# Fitting a nanobody to adenylate kinase 1

How do you bind a surface where charged groups and hydrocarbon sit side by side? That is the problem posed by our target, tetrapod adenylate kinase isoenzyme 1. The site mixes arginines, lysines and carboxylates with aliphatic side chains and exposed backbone, and any group that settles there must pay for the water it displaces.

Here is the target: MSTEKLKNHKIIFVVGGPGSGKGTQCEKIVQKYGYTHLSTGDLLRAEVSSGSERGKMLKAIMEKGELVPLDTVLDMLRDAMVAKADVSKGFLIDGYPREVKQGEEFEKKIAPPTLLLYVDAGKETMVKRLLKRGETSGRVDDNEETIKKRLETYYKATEPVITFYKSRGIVRQLNAEGSVDEVFQQVCSHLDTL

And here is our starting nanobody: QVQLVESGGGLAKPGGSLRLSCVATGTDIILYTVGWYRQAPGKDRELVAEIIFAIFIVYADSVKGRFTISRDDAKNAVYLQMSDLKSEDTAVYYCNINRDEGAKDDDEGDSYWGQGTRVTVSS

In silico complex, binder last:
């Protein structure tokens, strides 16, 4: 199936750090708008677990401690999108891109994104959510300051991607401090314009 | 029960090298993000290096070009090769595995830590 069908689809990059609530928002978008949520981590895990020829190749690469080639990540994304192109109202791409080059390669191989949704919960909110999640691990090592520094690293690495797509006028920043429904109202205000 | 056991710490001189190892039991780490953190005396724990789903590697600025993270998923192990060691690298080093990235729900990630291995760099 050709990628030509994907050029007419709504393709949304979803960006937000751990604890931002982006997964919950993606689920609500799927239910209201009929989009397909694709997470690069989930696709990689599913491919490796399937025992497919690509999954075996990926497992061998990972067992050597090597990085998965970008073209392979893009092939997995494209294949998943093409498989749903006839039934999906659009796509949410989660966990990709993590750098500008990756965004550029996605556009070349697949299609340009329609929007980038930036799910921005303040550092205090994300720290609180991650501390609550850490309680299930039983580790006191997941303290507030460790989480803050991890988030700082995430946002510093992500900033060039946000800046790049802001220059194209397609970034929509969500204030993810509020309730799930309050944040979703912001999401709807952006997606209803499409 | 998931357990992570670090080893390979010790005393080193400035400019020296050490190789840290972390072996996991109770889970298969191939599908996890893996990383190393450190905590210097009197300071907060900080990220040193992380391999995210075998797609990305992230290093702290202070260790770029000197440290190399790697994984051997067949041995269920994570490594940190430390070179050109400096006194400011003195810390307890902790192994971490997690599923924070790529999960459909931000609050579904597993996260596990080891007990740590001490690195001391002094002349």

Every structure and binding effect we discuss is inferred by computation, not observed. Numbering runs sequentially along each chain, without an antibody scheme. At each step, a script mutates the best design so far, the parent. Mutations come in pairs, so we can rarely assign credit to just one.

## 1. F53→I/R99→W

When you put F53→I/R99→W into the binder, predicted affinity rises. In CDR2, F53 rests against target G41 and R45, which isoleucine only grazes. In CDR3, R99 holds a positive charge close to that same target arginine, whereas tryptophan keeps the contact without the charge. Relieving repulsion plausibly outweighs the loss of binder D100's salt bridge to target R150. This variant becomes the parent.

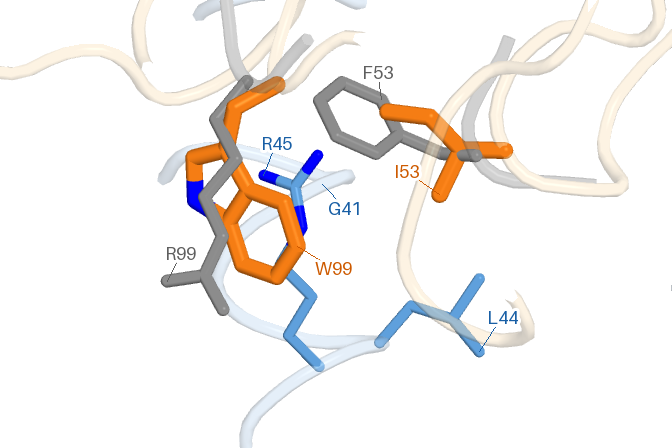
F53→I/R99→W near target G41, L44 and R45, with old side chains in gray, new ones in orange and target residues in blue. The close-ups each come from a single predicted structure, whose polar contacts are dashed; a bond that most other predictions lack is treated as absent in the text.

## 2. D100→N/D106→T

Against the parent, D100→N/D106→T wins on predicted affinity. Both CDR3 replacements hardly touch the target, and T106 gives up the aspartate's hydrogen bonds to the backbone of target G21 and K22. Any benefit may be indirect: binder W99 gains a backbone hydrogen bond to target R45, and framework E46 meets target K149. We keep both mutations.

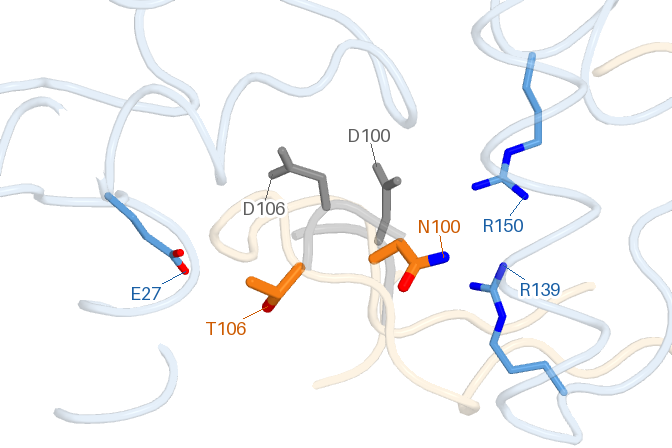
D100→N/D106→T near target E27, R139 and R150, with the old binder laid onto the new pose.

## 3. N98→F/E108→N

Predicted binding after N98→F/E108→N: reduced. Within CDR3, the previously peripheral position 98 now lies against target R150, while 108 moves its backbone hydrogen bond from target R139 to R133. But the pose shifts, and CDR1 residues I30 and L31 lose target K59 and V48, respectively. The new aromatic contact apparently cannot compensate, and the parent stays.

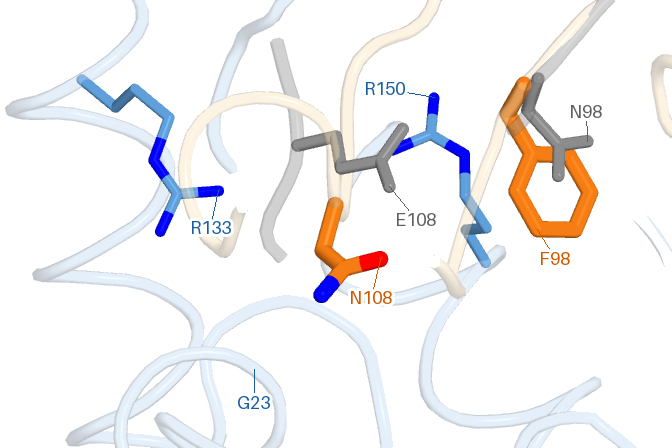
N98→F/E108→N near target G23, R133 and R150, with the old binder laid onto the new pose.

## 4. N100→S/D105→A

Binding after N100→S/D105→A is predicted to be worse than the parent's. Binder S100 picks up a backbone hydrogen bond to target R45 as W99 loses its own. Meanwhile, CDR3's D105 hydrogen-bonds to the backbone of target K22 and G23, where alanine finds no lasting contact. Backbone amides make good partners for a carboxylate, so removing it may be the cost.

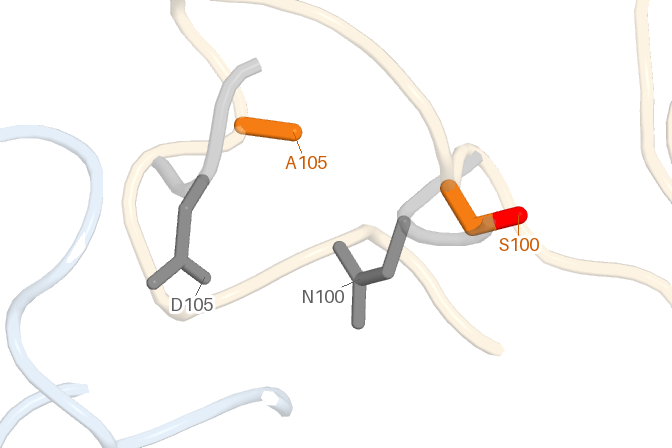
N100→S/D105→A with the old binder laid onto the new pose and no target residue close enough to draw.

## 5. D105→E/S111→L

Put D105→E/S111→L into the binder, and modelled affinity falls. Glutamate keeps the charge and still touches target K22, yet the backbone hydrogen bonds disappear. That suggests reach matters as well as charge at binder position 105. Further along CDR3, L111 merely skims polar target residues, as the serine does, so its extra hydrocarbon finds little use.

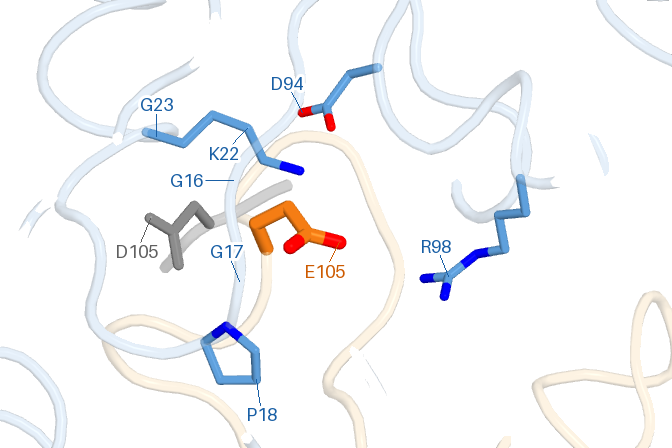
D105→E near target K22, G23, D94 and R98.

## 6. I53→D/V58→N

The I53→D/V58→N variant loses to the parent on computed affinity. In this parent, I53 nestles against target G41, L44 and R45. Aspartate forms salt bridges with target R45 and R98 but abandons L44; the pose shifts, and binder L31 loses its hydrogen bond to R45. CDR2 position 58 just brushes target T153 either way. Perhaps the salt bridges cannot repay the cost of stripping water from a carboxylate here.

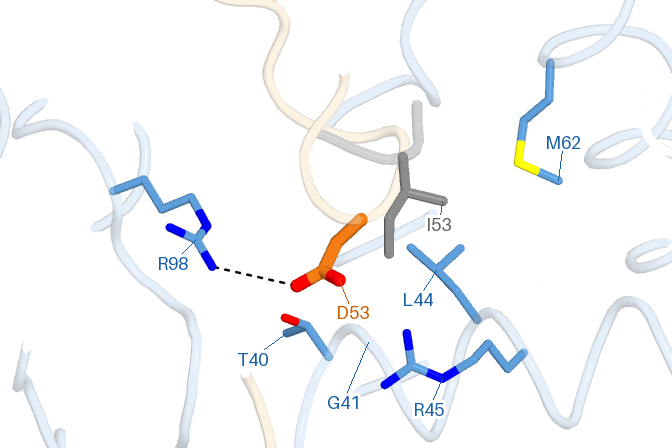
I53→D near target G41, L44, R45 and R98.

## 7. F56→W/G109→W

Modelled binding after F56→W/G109→W: weaker. At CDR2 position 56, tryptophan meets the same target residues as phenylalanine, R98 and Q102. In CDR3, W109 reaches target L130 and R133, where glycine only grazes R139. However, binder W99, G102 and K104 all lose hydrogen bonds involving backbone atoms. The added bulk may disturb how the loop lies.

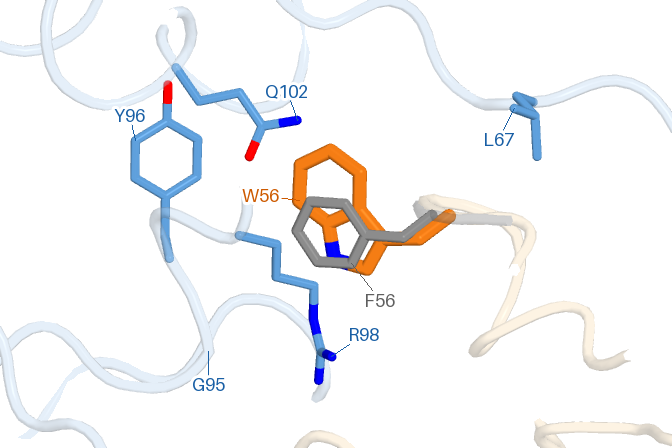
F56→W near target L67, R98 and Q102.

## 8. F56→Y/N100→Y

After F56→Y/N100→Y, expected binding is poorer than the parent's. Binder Y56 keeps the ring contacts and adds a hydrogen bond to the backbone of target G95. Binder Y100 reaches target P18 and bonds through its backbone to R45. Both look attractive locally, but neighboring W99 and G102 lose backbone hydrogen bonds, so the gains may be offset along CDR3.

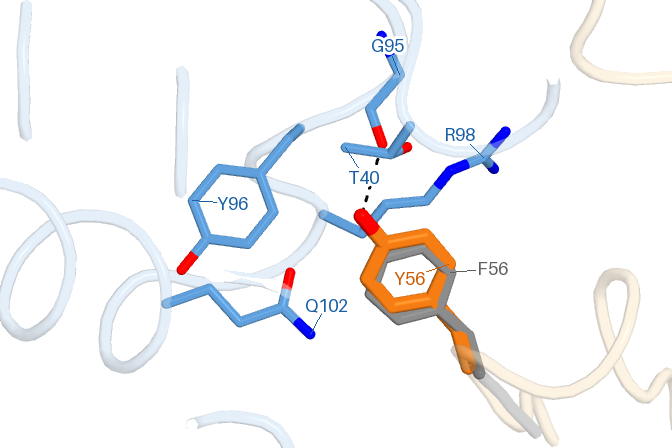
F56→Y near target G95, R98 and Q102.

## 9. I55→L/E101→M

When you introduce I55→L/E101→M, predicted affinity holds about level. In CDR2, leucine takes over isoleucine's contacts with target T40 and L44, as befits a hydrophobe of equal size. In CDR3, methionine trades E101's salt bridge to target R98 and backbone bond to R45 for contact with G41. That salt bridge seems dispensable here, although the mutations could offset each other. The parent stays.

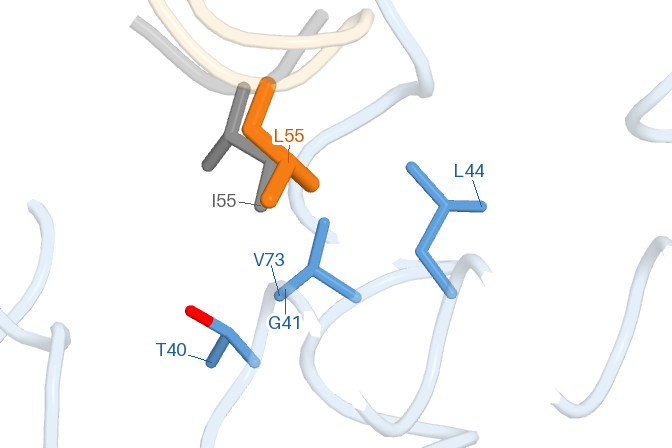
I55→L near target T40, G41, L44 and V73.

## 10. I53→V/G102→Y

Against the parent, I53→V/G102→Y loses on predicted affinity. The shorter V53 keeps target L44 but loses G41 and R45. CDR3's G102 hydrogen-bonds through its backbone to target S39, G41 and D42; tyrosine instead lies against target G95 and R98. Glycine probably allows a close backbone approach that a large ring prevents.

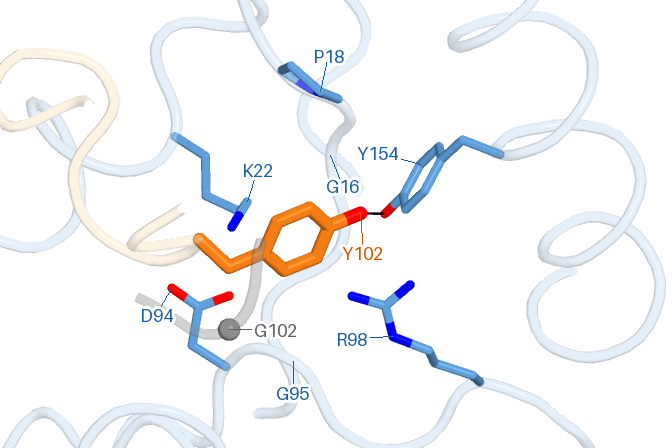
G102→Y near target D94, G95 and R98, with the old binder laid onto the new pose.

## 11. L31→V/D107→S

Predicted binding after L31→V/D107→S: sharply reduced. In CDR1, valine preserves leucine's hold on target R45 but no longer reaches V48. In CDR3, serine gives up D107's salt bridge to target R133. The pose shifts, and framework contacts with target E145, K149 and R150 go too. Either the lost hydrophobic reach or the lost charge could be responsible.

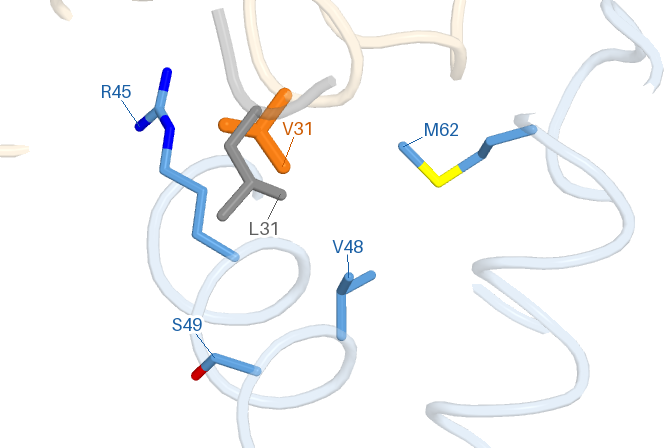
L31→V near target R45, V48 and M62.

## 12. N96→K/W99→D

With N96→K/W99→D, computed binding is worse than the parent's. At the base of CDR3, N96 has no stable contact, while lysine brings a positive charge near target R150. Binder D99 retains the backbone bond to target R45 but loses the tryptophan's packing and forms no salt bridge. Repulsion and lost surface are both likely costs.

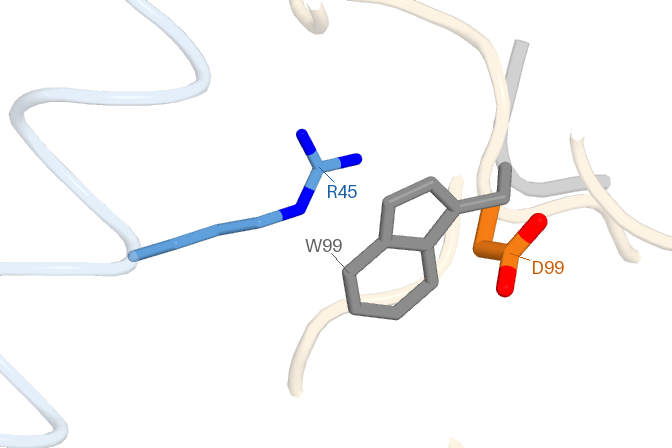
W99→D beside target R45.

## 13. I55→L/F56→D

Put I55→L/F56→D into the binder, and predicted affinity rises. Binder L55 again sits on target T40 and L44. Binder D56 loses target Q102 but stays against R98, where a negative charge could help even without a modelled salt bridge. CDR3 also adjusts, with N100 and A103 gaining backbone hydrogen bonds as E101 and G102 lose theirs. The tie in step 9 hints that aspartate matters more than leucine, without isolating it. This is our new parent.

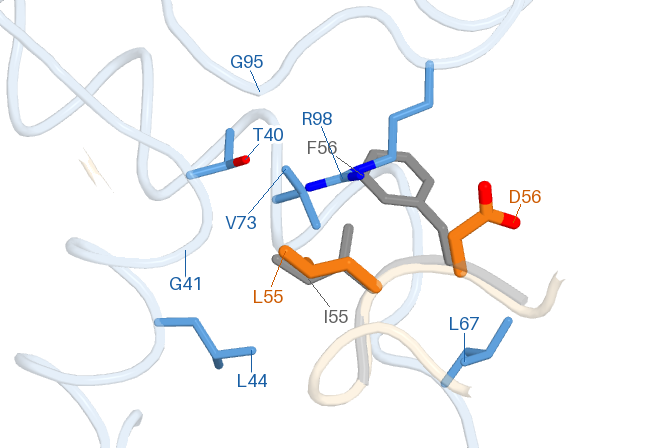
I55→L/F56→D near target T40, L44 and R98.

## 14. L31→I/L55→G

Compared with this parent, L31→I/L55→G loses heavily on predicted affinity. No reliable pose emerges, so we can only reason from the old contacts. Glycine removes the binder side chain that covers target T40 and L44, while isoleucine reshapes the one against R45 and V48. Disturbing both hydrophobic contacts together may leave the binder poorly anchored.

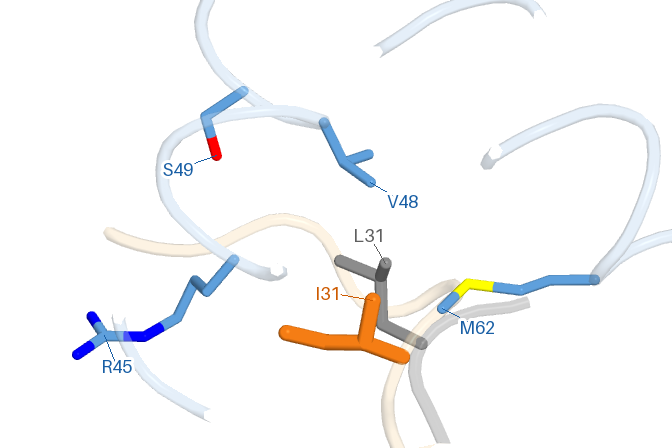
L31→I near target R45, V48 and M62.

## 15. I53→D/N100→R

Computed binding after I53→D/N100→R: greatly reduced. Again, the model cannot place the binder with confidence. Aspartate replaces the hydrophobe against target L44, as in step 6, and arginine adds positive charge at a binder position whose backbone bonds to target R45. Both are plausible liabilities, but we have no new contacts to check.

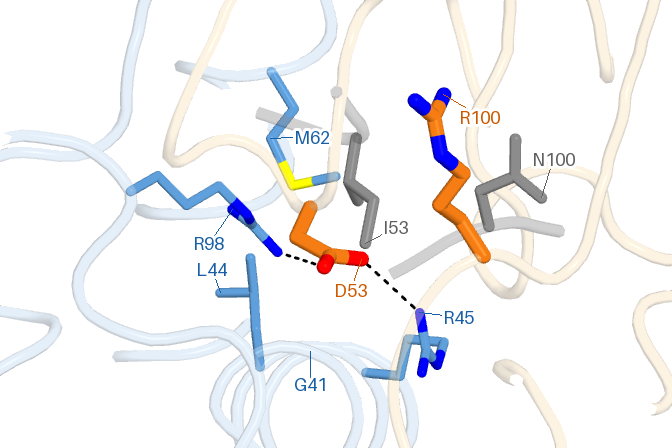
I53→D/N100→R near target L44, R45 and R98.

## 16. L55→I/D56→E

Binding after L55→I/D56→E is predicted to be far worse than the parent's. Binder I55 keeps target T40 but loses L44, and E56 only skims target L67 and R98. Binder D105 also loses its bond to target G23. Earlier parents accommodate I55, so the longer acid, or the combination, is suspect. These modest contact changes do not fully explain so large a drop.

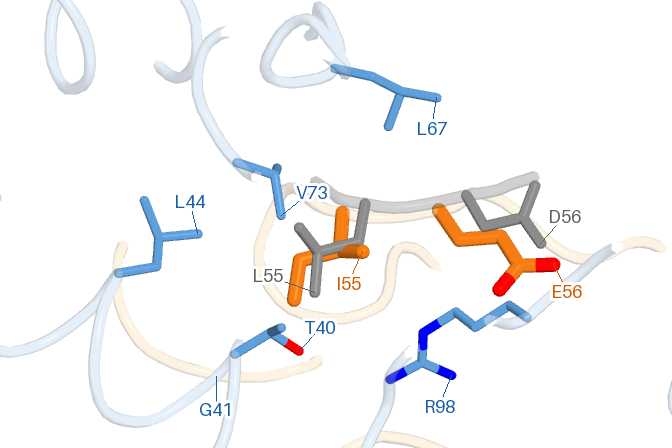
L55→I/D56→E near target T40, L44, L67 and R98.

## 17. I52→L/L55→F

When you introduce I52→L/L55→F, modelled affinity falls steeply. In CDR2, position 52 moves from grazing target R98 to resting on it. Binder F55 leaves target T40 and L44 for V73, Y96, R98 and Q102. Meanwhile, binder I53 loses target L44, D56 loses R98, and framework D61 loses its salt bridge to K156. The ring may be too large for leucine's place, displacing its neighbors.

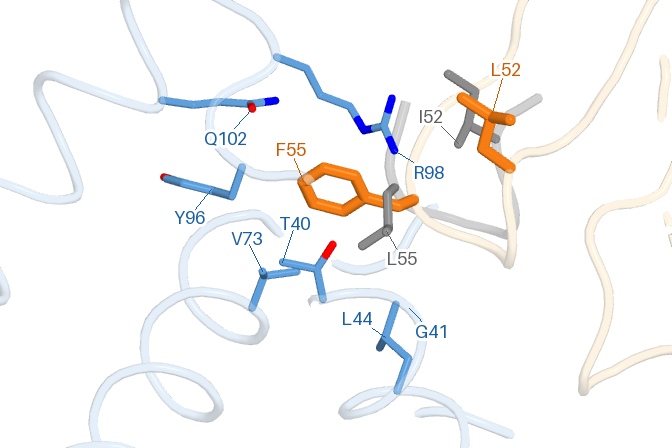
I52→L/L55→F near target T40, L44, V73, Y96, R98 and Q102.

## 18. L31→E/S111→D

Against the parent, L31→E/S111→D loses by a wide margin on predicted affinity. Binder D111 exchanges serine's contact with target R139 for contacts with R133 and S137 and a salt bridge to R150. Binder E31 stays on target R45 but loses V48, while I30, I53 and D56 also shed contacts. New charge pairing apparently fails to make up for the weakened CDR1 and CDR2 packing.

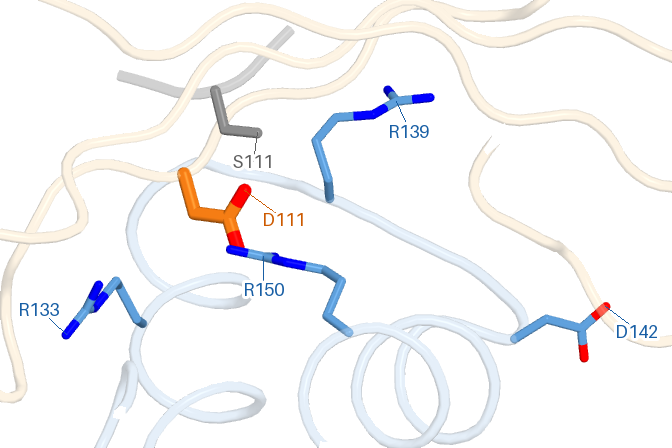
S111→D near target R133, R139, D142 and R150.

The best design overall comes from step 13 and carries F53→I/I55→L/F56→D/R99→W/D100→N/D106→T. It is predicted to bind far better than the start, with moderate confidence in the modelled interface.

Its sequence is: QVQLVESGGGLAKPGGSLRLSCVATGTDIILYTVGWYRQAPGKDRELVAEIIIALDIVYADSVKGRFTISRDDAKNAVYLQMSDLKSEDTAVYYCNINWNEGAKDTDEGDSYWGQGTRVTVSS

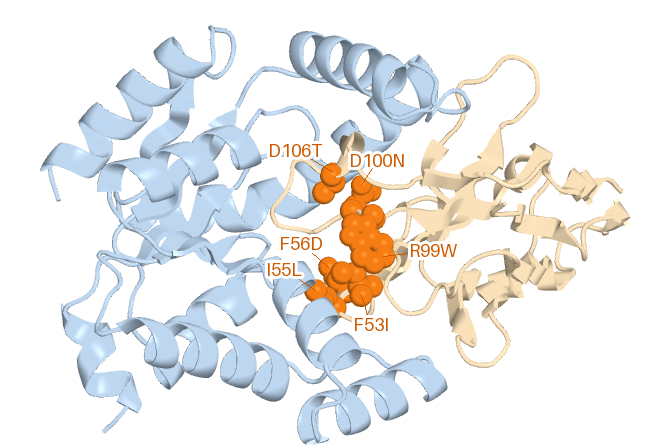
The final complex, with the target in pale blue, the binder in pale orange and side chains that differ from the start as orange spheres.

So what does this target want? The predictions favor fitted aliphatic side chains: binder L31 against target R45 and V48, and I53 and L55 around target L44. Every pair that replaces L31 fares far worse. Beside the target's arginines, they favor a neutral aromatic at binder 99 against R45 and a short acid at 56 against R98.

In CDR3, the predictions favor keeping glycine at 102 and aspartates at 105 and 107, which in the final model engage target G23 and R133, and R150, respectively. The unmutated framework adds support, with binder Y37, L47, D61 and W113 meeting target R150, T153, K156 and D141, respectively.

With the caution that each mutation has a partner, the predictions argue against positive charge near target R45 or R150, acids at binder 31 or 53, glycine or a ring at 55, and bulk that unsettles CDR3. They favor a new salt bridge only where the surrounding packing survives.